Designing a nanobody against HypA

The target is the bacterial hydrogenase maturation factor HypA, and the binder is a nanobody of 126 residues. Every structure and binding effect described here is computed, and none is measured.

Target sequence: MHEVHIVRELVSKIDREAAAQGARRVTRVHLKFNPLTSHDGEHVQFCFDIVKGESRLLKEAALALTEIPPLVRCRKCGHEFKAHELPDICPQCDSVDLQPVHSTDMTVEGFDIEQ

Starting nanobody: QVQLVESGGGLVQAGGSLRLSCAVSGRTSGINLMGWFRQAPGKEREFVATITWLGLFPLYADSVKGRFTISRDTAKNMVFLQMNSLKIEDTALYYCAVIAGRRERPFDEPDSMDYWGQGTQVTVSS

A model of the two together, with the target as the first chain:
């Protein structure tokens, strides 16, 4: 599953960062996701709850998920805007020919640690 | 106890590139987050980019995503900001800043930062 691979990689990276910061454990992970590239925050939560057990530091961490509207660019007029829902149209020229700008599936905004 | 020295600023044409460097010295244990803020004349200091200690989690202000890249050289205690496709509105004094300690603090607020450099000027001309 695509999300399991992404989530496992994030948990491994957070483990390494938290260990380097001297953490005894991670209590919360703050994750933003792009609804244009991921349709199921419940699936991301499920994957995190399973995968976190692979990390001693994250095994009891809570996940805080936030949806963000992605930045898109109109291919006809060049206007950039945050898309709020799909399908969306350019507010400047009404084109539906939109491309994502600098999009990622998920972004770790931070994590909380205990020492 | 942490000292930050920025370099690499200068004058550049719109569309051009610059690379900023920040040398971090002093008591570096306990540093969690490092980053760049900027201040244009008459404006408040604003978030540009941050990165975690090992360099695994960069974050960017929306206005610079895709154009700027923050990175770390942990062996040399350096933080870098690669700035491409520069625009006139990127003109500002750029500051290196760090959060030290274990308290939860917003990554994108100037008041969260424990230490600041003196700044390096970036000027983008038409």
């Amino acid at each position: 599953m695509h999300e399991v691979h992404i989530v496992r990689e994030l948990v491994s990276k957070i483990d390494r960062e938290a260990a380097a910061q001297g953490a005894r454990r991670v209590t919360r992970v703050h994750l933003k996701f792009n609804p244009l590239t991921s349709h199921d925050g419940e699936h991301v939560q499920f994957c995190f709850d399973i995968v976190k057990g692979e990390s001693r530091l994250l095994k009891e961490a809570a996940l805080a998920l936030t949806e963000i509207p992605p930045l898109v660019r109109c291919r006809k007029c060049g206007h950039e805007f945050k898309a709020h829902e799909l399908p969306d149209i350019c507010p400047q020229c009404d084109s539906v020919d939109l491309q994502p700008v600098h999009s990622t599936d998920m972004t770790v905004e931070g994590f909380d640690i205990e020492q | 106890q942490v000292q930050l020295v920025e370099s690499g600023g200068g004058l550049v044409q719109a569309g051009g590139s610059l690379r900023l460097s920040c040398a971090v010295s002093g008591r570096t244990s306990g540093i969690n987050l490092m980053g760049w803020f900027r201040q244009a004349p008459g404006k408040e200091r604003e978030f540009v980019a941050t990165i975690t200690w090992l360099g695994l989690f960069p974050l960017y202000a929306d206005s610079v995503k895709g154009r700027f890249t923050i990175s770390r050289d942990t062996a040399k205690n350096m933080v870098f900001l690669q700035m491409n496709s520069l625009k006139i509105e990127d003109t500002a004094l750029y500051y290196c800043a760090v959060i030290a300690g274990r308290r939860e603090r917003p990554f994108d607020e100037p008041d969260s930062m424990d230490y600041w450099g003196q700044g390096t000027q970036v000027t983008v001309s038409s």

Residues are numbered sequentially along each chain, not by an antibody scheme. In the starting model, the nanobody's CDR2 lies against a HypA helix and surrounds its Glu17, hydrogen-bonding to it through Thr52 and the backbone of residues 53 to 56. The binder's Leu54 and Leu56 pack along this helix, Phe57 bridges to the target's Val108 and Phe111 on a strand, and Leu59 rests on the strand's Glu109. From CDR3, Arg102, Glu104 and Phe107 touch the same stretch of HypA. At the edges, binder Asn32 meets target Gln21, binder Asp62 forms a salt bridge with target Lys82, and binder Lys65 contacts target His102.

Each variant carries substitutions in the nanobody and is compared with the running best, which at first is this starting design.

1. The predicted interaction between the target and the R105L variant suffers greatly. The binder's Arg105, in CDR3, has no steady contact with HypA, yet with leucine there the nanobody cannot be placed reliably. The contacts do not explain this, and the starting design stays.

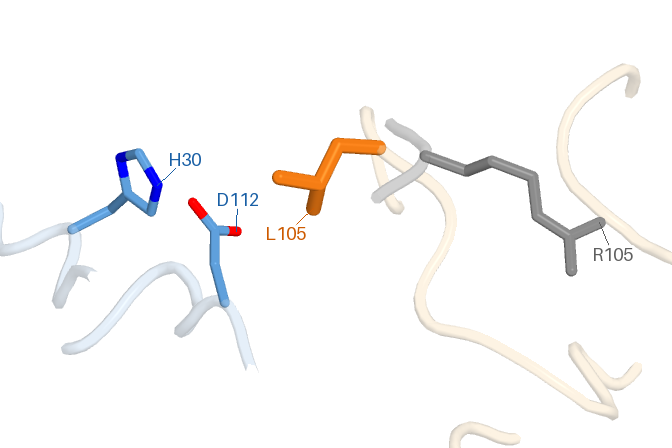
R105L laid onto the earlier pose near target His30 and Asp112, with the old side chain gray, the new one orange and target residues blue. Here and below, any dashes link polar atoms that lie close in one sampled model; the text follows the consensus of the predictions, so the two can differ.

2. E104R is likely an improvement. In CDR3, Glu104 holds a negative charge close to the target's Asp112. Arginine forms a salt bridge with that aspartate and packs against target His30, Gly110 and Phe111, although the binder's Lys65 stops packing on target His102. Turning repulsion into attraction probably explains the gain, and this variant becomes the running best.

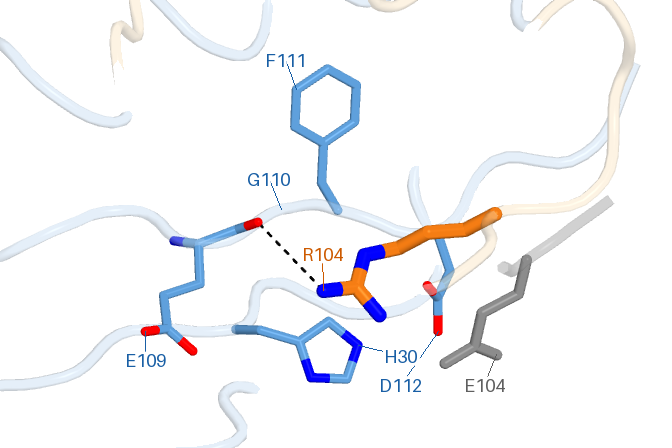
E104R with target His30, Glu109, Gly110, Phe111 and Asp112.

3. In the T52D+L56G+L59M variant, predicted recognition of the target is far poorer than in the running best. No dependable pose emerges, and the variant is dropped. Aspartate puts a negative charge where Thr52 hydrogen-bonds to the target's Glu17, glycine removes the Leu56 side chain from the helix, and methionine replaces the leucine resting on target Glu109. The first two seem chemically costly, but their effects cannot be separated.

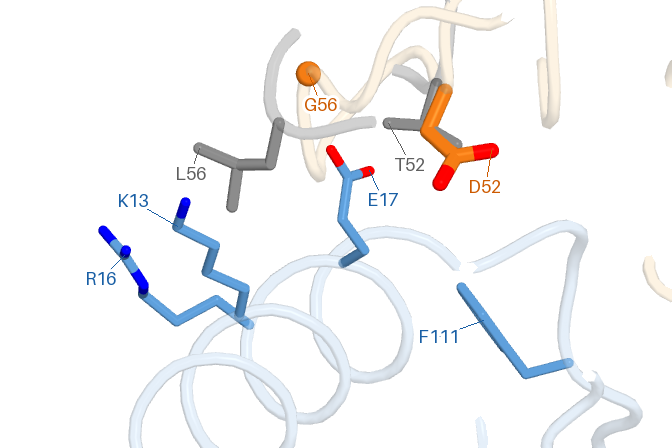
T52D and L56G laid onto the earlier pose, with target Lys13, Arg16, Glu17 and Phe111.

4. The modelled interaction between the target and the T52K+L56Y+F107R variant suffers badly. Lysine at 52 and arginine at 107 might seem to suit the target's Glu17 and Glu109, which the original residues touch, but no credible complex forms. Together with tyrosine replacing Leu56 on the helix, they may disrupt a close fit that opposite charges cannot restore. None is kept.

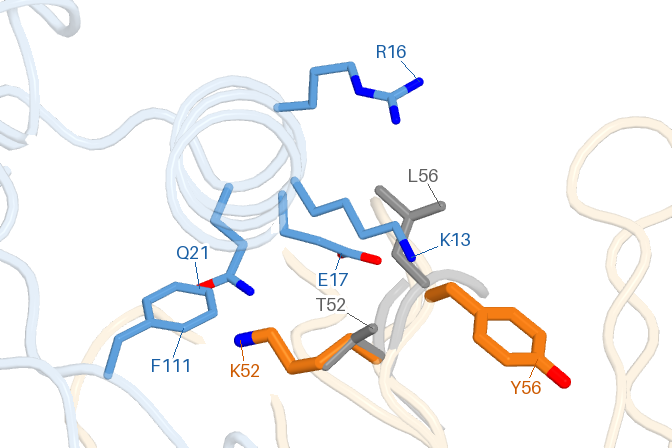
L56Y and T52K laid onto the earlier pose, with target Lys13, Arg16, Glu17 and Gln21.

5. L56I+F57Y+L59Y is likely a major setback. These CDR2 residues pack on the target's helix and strand, with Phe57 touching Lys13, Ile14, Glu17 and Val108. The substitutions move a branch point, add a hydroxyl beside nonpolar groups and enlarge the residue on target Glu109. Any could disturb the packing, but the variant has no trustworthy pose to inspect and is set aside.

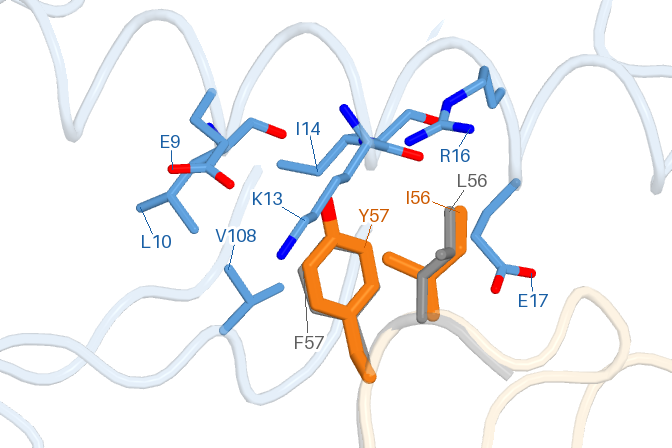
F57Y and L56I laid onto the earlier pose, with target Lys13, Ile14, Arg16, Glu17 and Val108.

6. In the P110Q variant, computed recognition of the target is poorer than in the running best. Neither residue at this CDR3 position touches HypA steadily. Elsewhere, binder Asn32 gains a hydrogen bond to target Gln21, while binder Phe107 gains a backbone bond to target Glu109 and packs on Gly110. These additions do not explain a decline. Proline may help hold the loop's shape, and it stays.

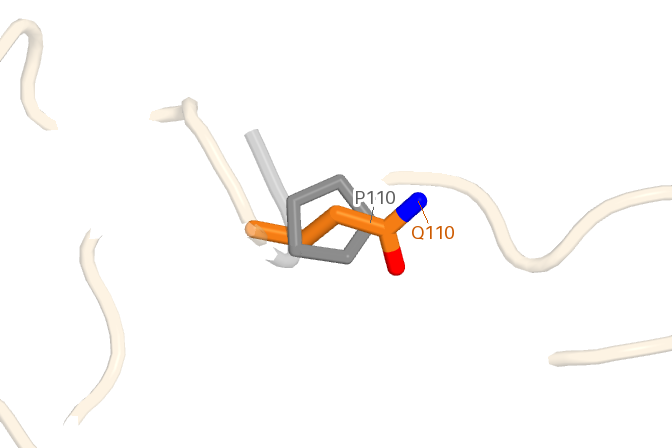
P110Q with the old binder laid onto the new pose and no target residue close enough to draw.

7. The interaction between the target and the R103V variant is predicted to suffer severely. The binder's Arg103, in CDR3, makes no lasting contact with HypA in the running best, but valine leaves the binding position uncertain. No lost contact accounts for this, and arginine is retained.

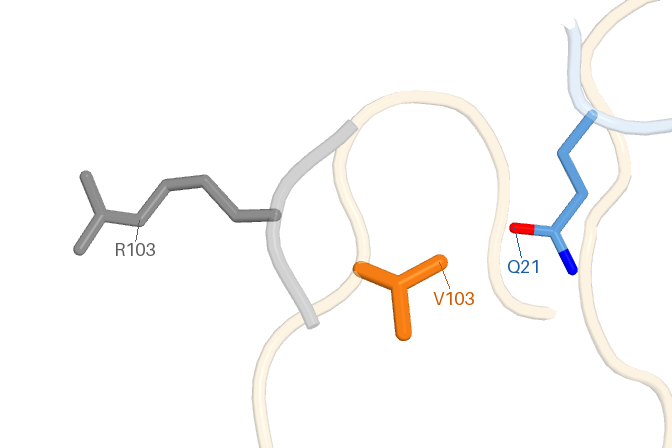
R103V laid onto the earlier pose, with target Gln21.

8. W53R+F57M+F107K is likely a large setback. Trp53 bonds to the target's Glu17 through its backbone, Phe57 packs between helix and strand, and Phe107 lies on target Glu109. With all three aromatic side chains replaced by flexible ones, two of them charged, no reliable complex is found. No single substitution can be blamed, and all are discarded.

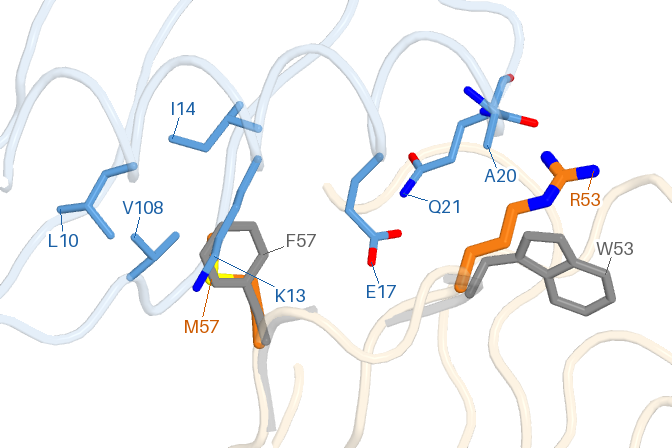
F57M and W53R laid onto the earlier pose, with target Lys13, Ile14, Glu17, Ala20 and Val108.

9. In the W53K variant, recognition of the target is expected to be much poorer than in the running best. Lysine keeps this CDR2 position's backbone bond to target Glu17 and adds packing on Ala20, while the binder's Arg104 loses touch with target His30. Such small shifts hardly explain so large a drop. The running best still carries only E104R.

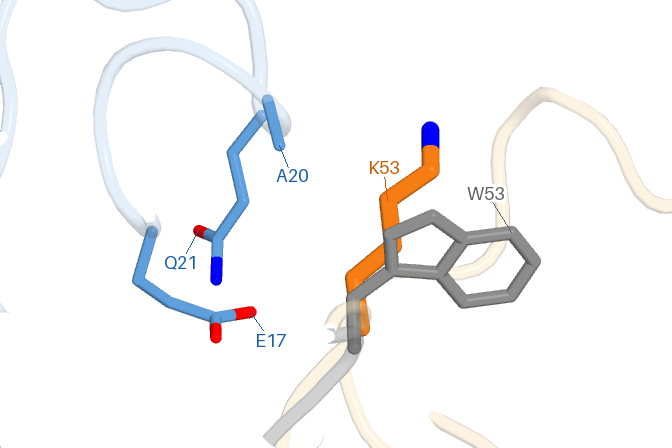
W53K with target Glu17, Ala20 and Gln21.

10. The predicted interaction between the target and the W53K+R105L+P106L variant benefits. Lys53 retains the backbone bond to target Glu17 and packs on Gln21. In CDR3, where neither old residue made steady contact, Leu105 grazes target residues 110 to 112 and Leu106 packs on target His30. The binder's Phe107 gains packing on target Val108 and Gly110 and a backbone-to-backbone hydrogen bond with Glu109. Meanwhile, binder Gly55, Arg102 and Arg104 lose contacts with target Glu17, Gln115 and His30, respectively. Removing the proline may let CDR3 settle along the strand, but P106L is not tested separately. The combination becomes the running best, even though W53K and R105L each fared badly alone.

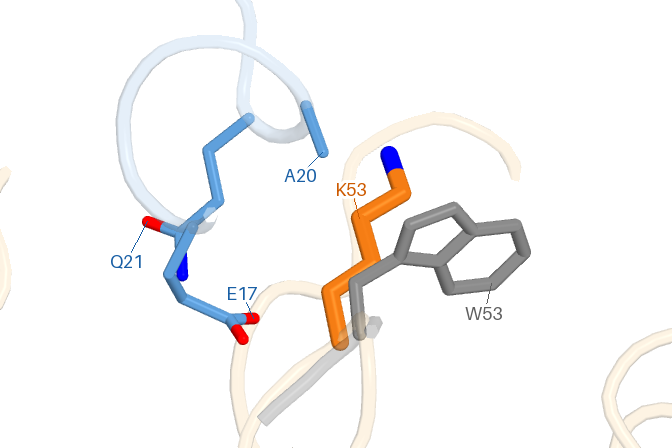
W53K, from the triple variant, with target Glu17, Ala20 and Gln21.

11. K53R+F57I+R104E is likely a severe setback. Arginine replaces the lysine beside target Gln21, and beta-branched isoleucine replaces the ring between helix and strand. Arg104 now only brushes target Phe111 and Asp112, but glutamate could revive the earlier repulsion. With no convincing pose, the cause remains open, and the variant is dropped.

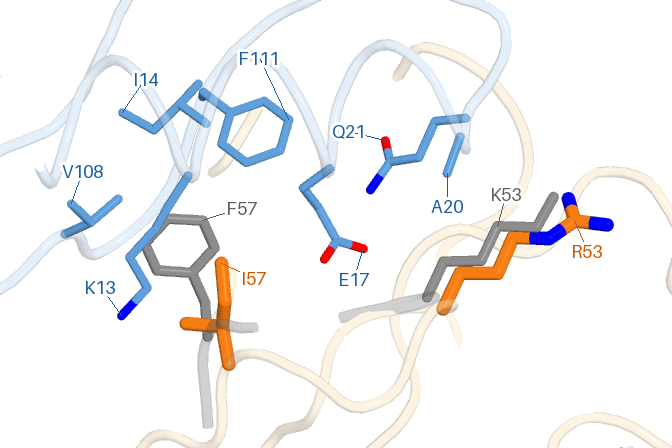
F57I and K53R laid onto the earlier pose, with target Ile14, Glu17, Gln21, Val108 and Phe111.

12. In the L56R variant, modelled recognition of the target is far poorer than in the running best. The binder's Leu56 packs against target Lys13 and Arg16, whose long side chains offer nonpolar surface but end in positive charges. Arginine would add another positive charge there, which may be why no settled pose appears. Leucine stays.

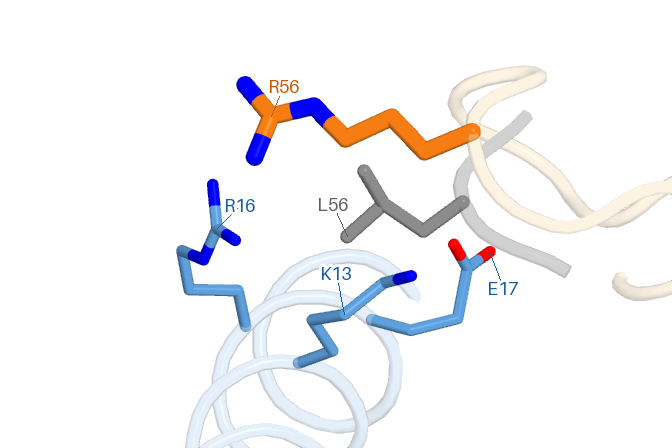
L56R laid onto the earlier pose, with target Lys13, Arg16 and Glu17.

13. The computed interaction between the target and the L105T variant is essentially unaffected. Leu105 only skims the target strand, while threonine makes a backbone hydrogen bond to target Asp112, and the binder's Phe107 loses its packing on target Val108. These changes may offset each other, suggesting that this side chain need not be hydrophobic. The running best keeps leucine.

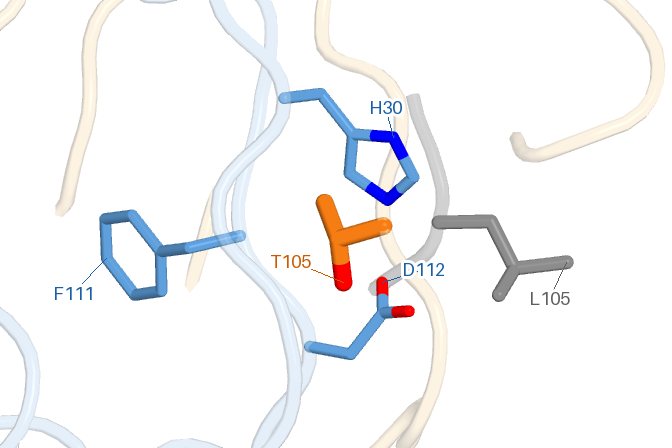
L105T with target His30, Phe111 and Asp112.

14. T52H is likely a serious setback. The binder's Thr52 both packs on and hydrogen-bonds to target Glu17. Histidine can also donate a hydrogen bond, but its ring may not fit where the small hydroxyl does. The complex cannot be modelled with confidence, and threonine remains.

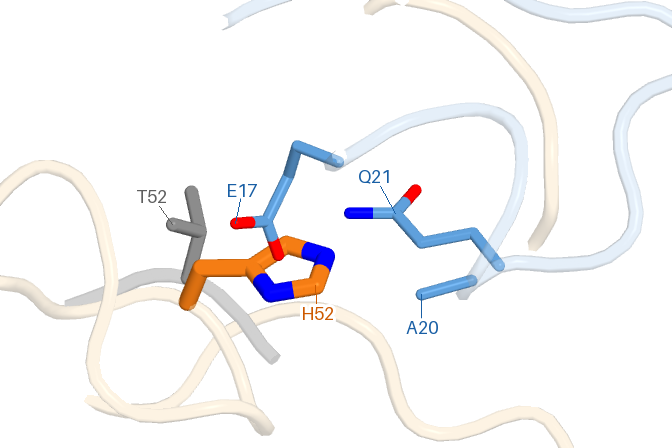
T52H laid onto the earlier pose, with target Glu17, Ala20 and Gln21.

15. In the F57L variant, predicted recognition of the target is improved over the running best. Leucine touches the same target residues as phenylalanine: Lys13, Ile14, Glu17, Val108 and Phe111. Nearby, binder Gly55 regains its backbone bond to Glu17, and binder Lys53 shifts from target Gln21 to Ala20. The smaller hydrophobic side chain may let CDR2 seat better on the helix. This is the new running best.

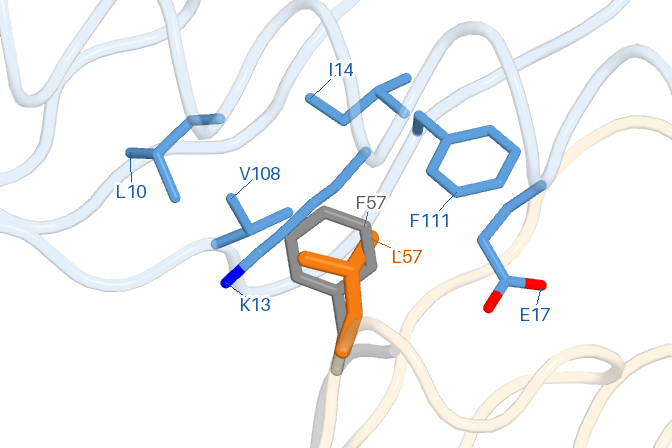
F57L with target Lys13, Ile14, Glu17, Val108 and Phe111.

16. The interaction between the target and the T52H variant, now built with Leu57, is predicted to suffer heavily. Again, replacing the threonine that bonds to target Glu17 leaves no reliable pose. The smaller residue at 57 evidently does not make histidine acceptable, so Thr52 stays.

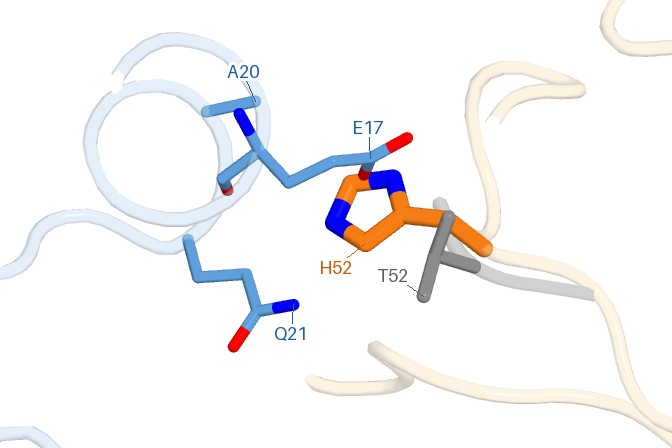
T52H laid onto the pose of the Leu57 design, with target Glu17, Ala20 and Gln21.

17. M34T+R103V+D108S is likely a wash. Position 34, in CDR1, has no steady target contact with either residue. In CDR3, Val103 keeps the backbone pairing that Arg103 now has with target Ile113 and adds packing there, while Ser108 removes a negative charge near target Glu109 and touches it only lightly. R103V, so damaging earlier, is tolerated in this setting, but the combination brings no net gain and is not adopted.

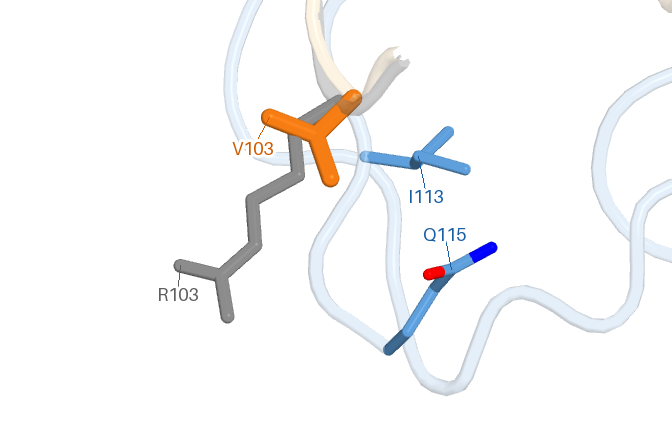
R103V with target Ile113 and Gln115.

The best design overall is variant 15, which carries W53K+F57L+E104R+R105L+P106L. It is predicted to bind far better than the starting nanobody, and its interface is modelled with confidence.

Final nanobody: QVQLVESGGGLVQAGGSLRLSCAVSGRTSGINLMGWFRQAPGKEREFVATITKLGLLPLYADSVKGRFTISRDTAKNMVFLQMNSLKIEDTALYYCAVIAGRRRLLFDEPDSMDYWGQGTQVTVSS

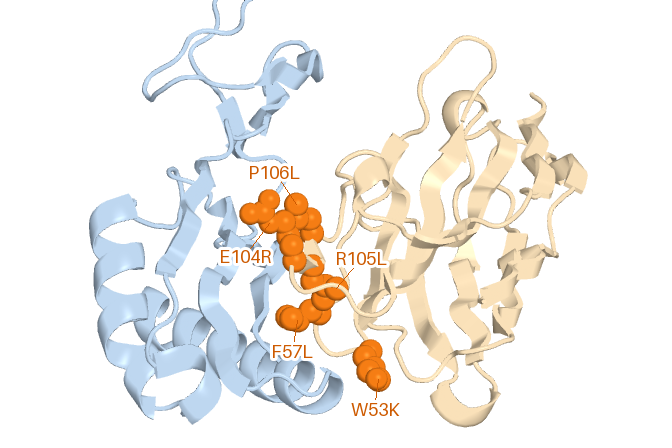
The whole final complex, with the target pale blue, the binder pale orange and side chains that differ from the start as orange spheres.

On the HypA helix, the predictions favor a CDR2 that wraps Glu17 in hydrogen bonds, from a small hydroxyl side chain at binder position 52 and the backbone of residues 53 to 56. Leucines at 54 and 56 supply uncharged packing along the helix, and leucine is preferred to phenylalanine at 57, against target Ile14, Val108 and Phe111.

On the strand, they favor a CDR3 lying alongside it, with the backbones of binder residues 103, 105 and 107 bonded to target Ile113, Phe111 and Glu109. Arginine at 104 complements target Asp112, Leu106 covers target His30, and Phe107 packs across target residues 108 to 111. Position 105 accepts leucine or threonine in this arrangement.

The predictions argue against a bulky residue at binder position 52, a positive charge at 56, a negative charge at 104 and glutamine in place of Pro110. Substitutions at 53, 103 and 105 fare differently depending on the rest of the sequence, so they are best judged in combination.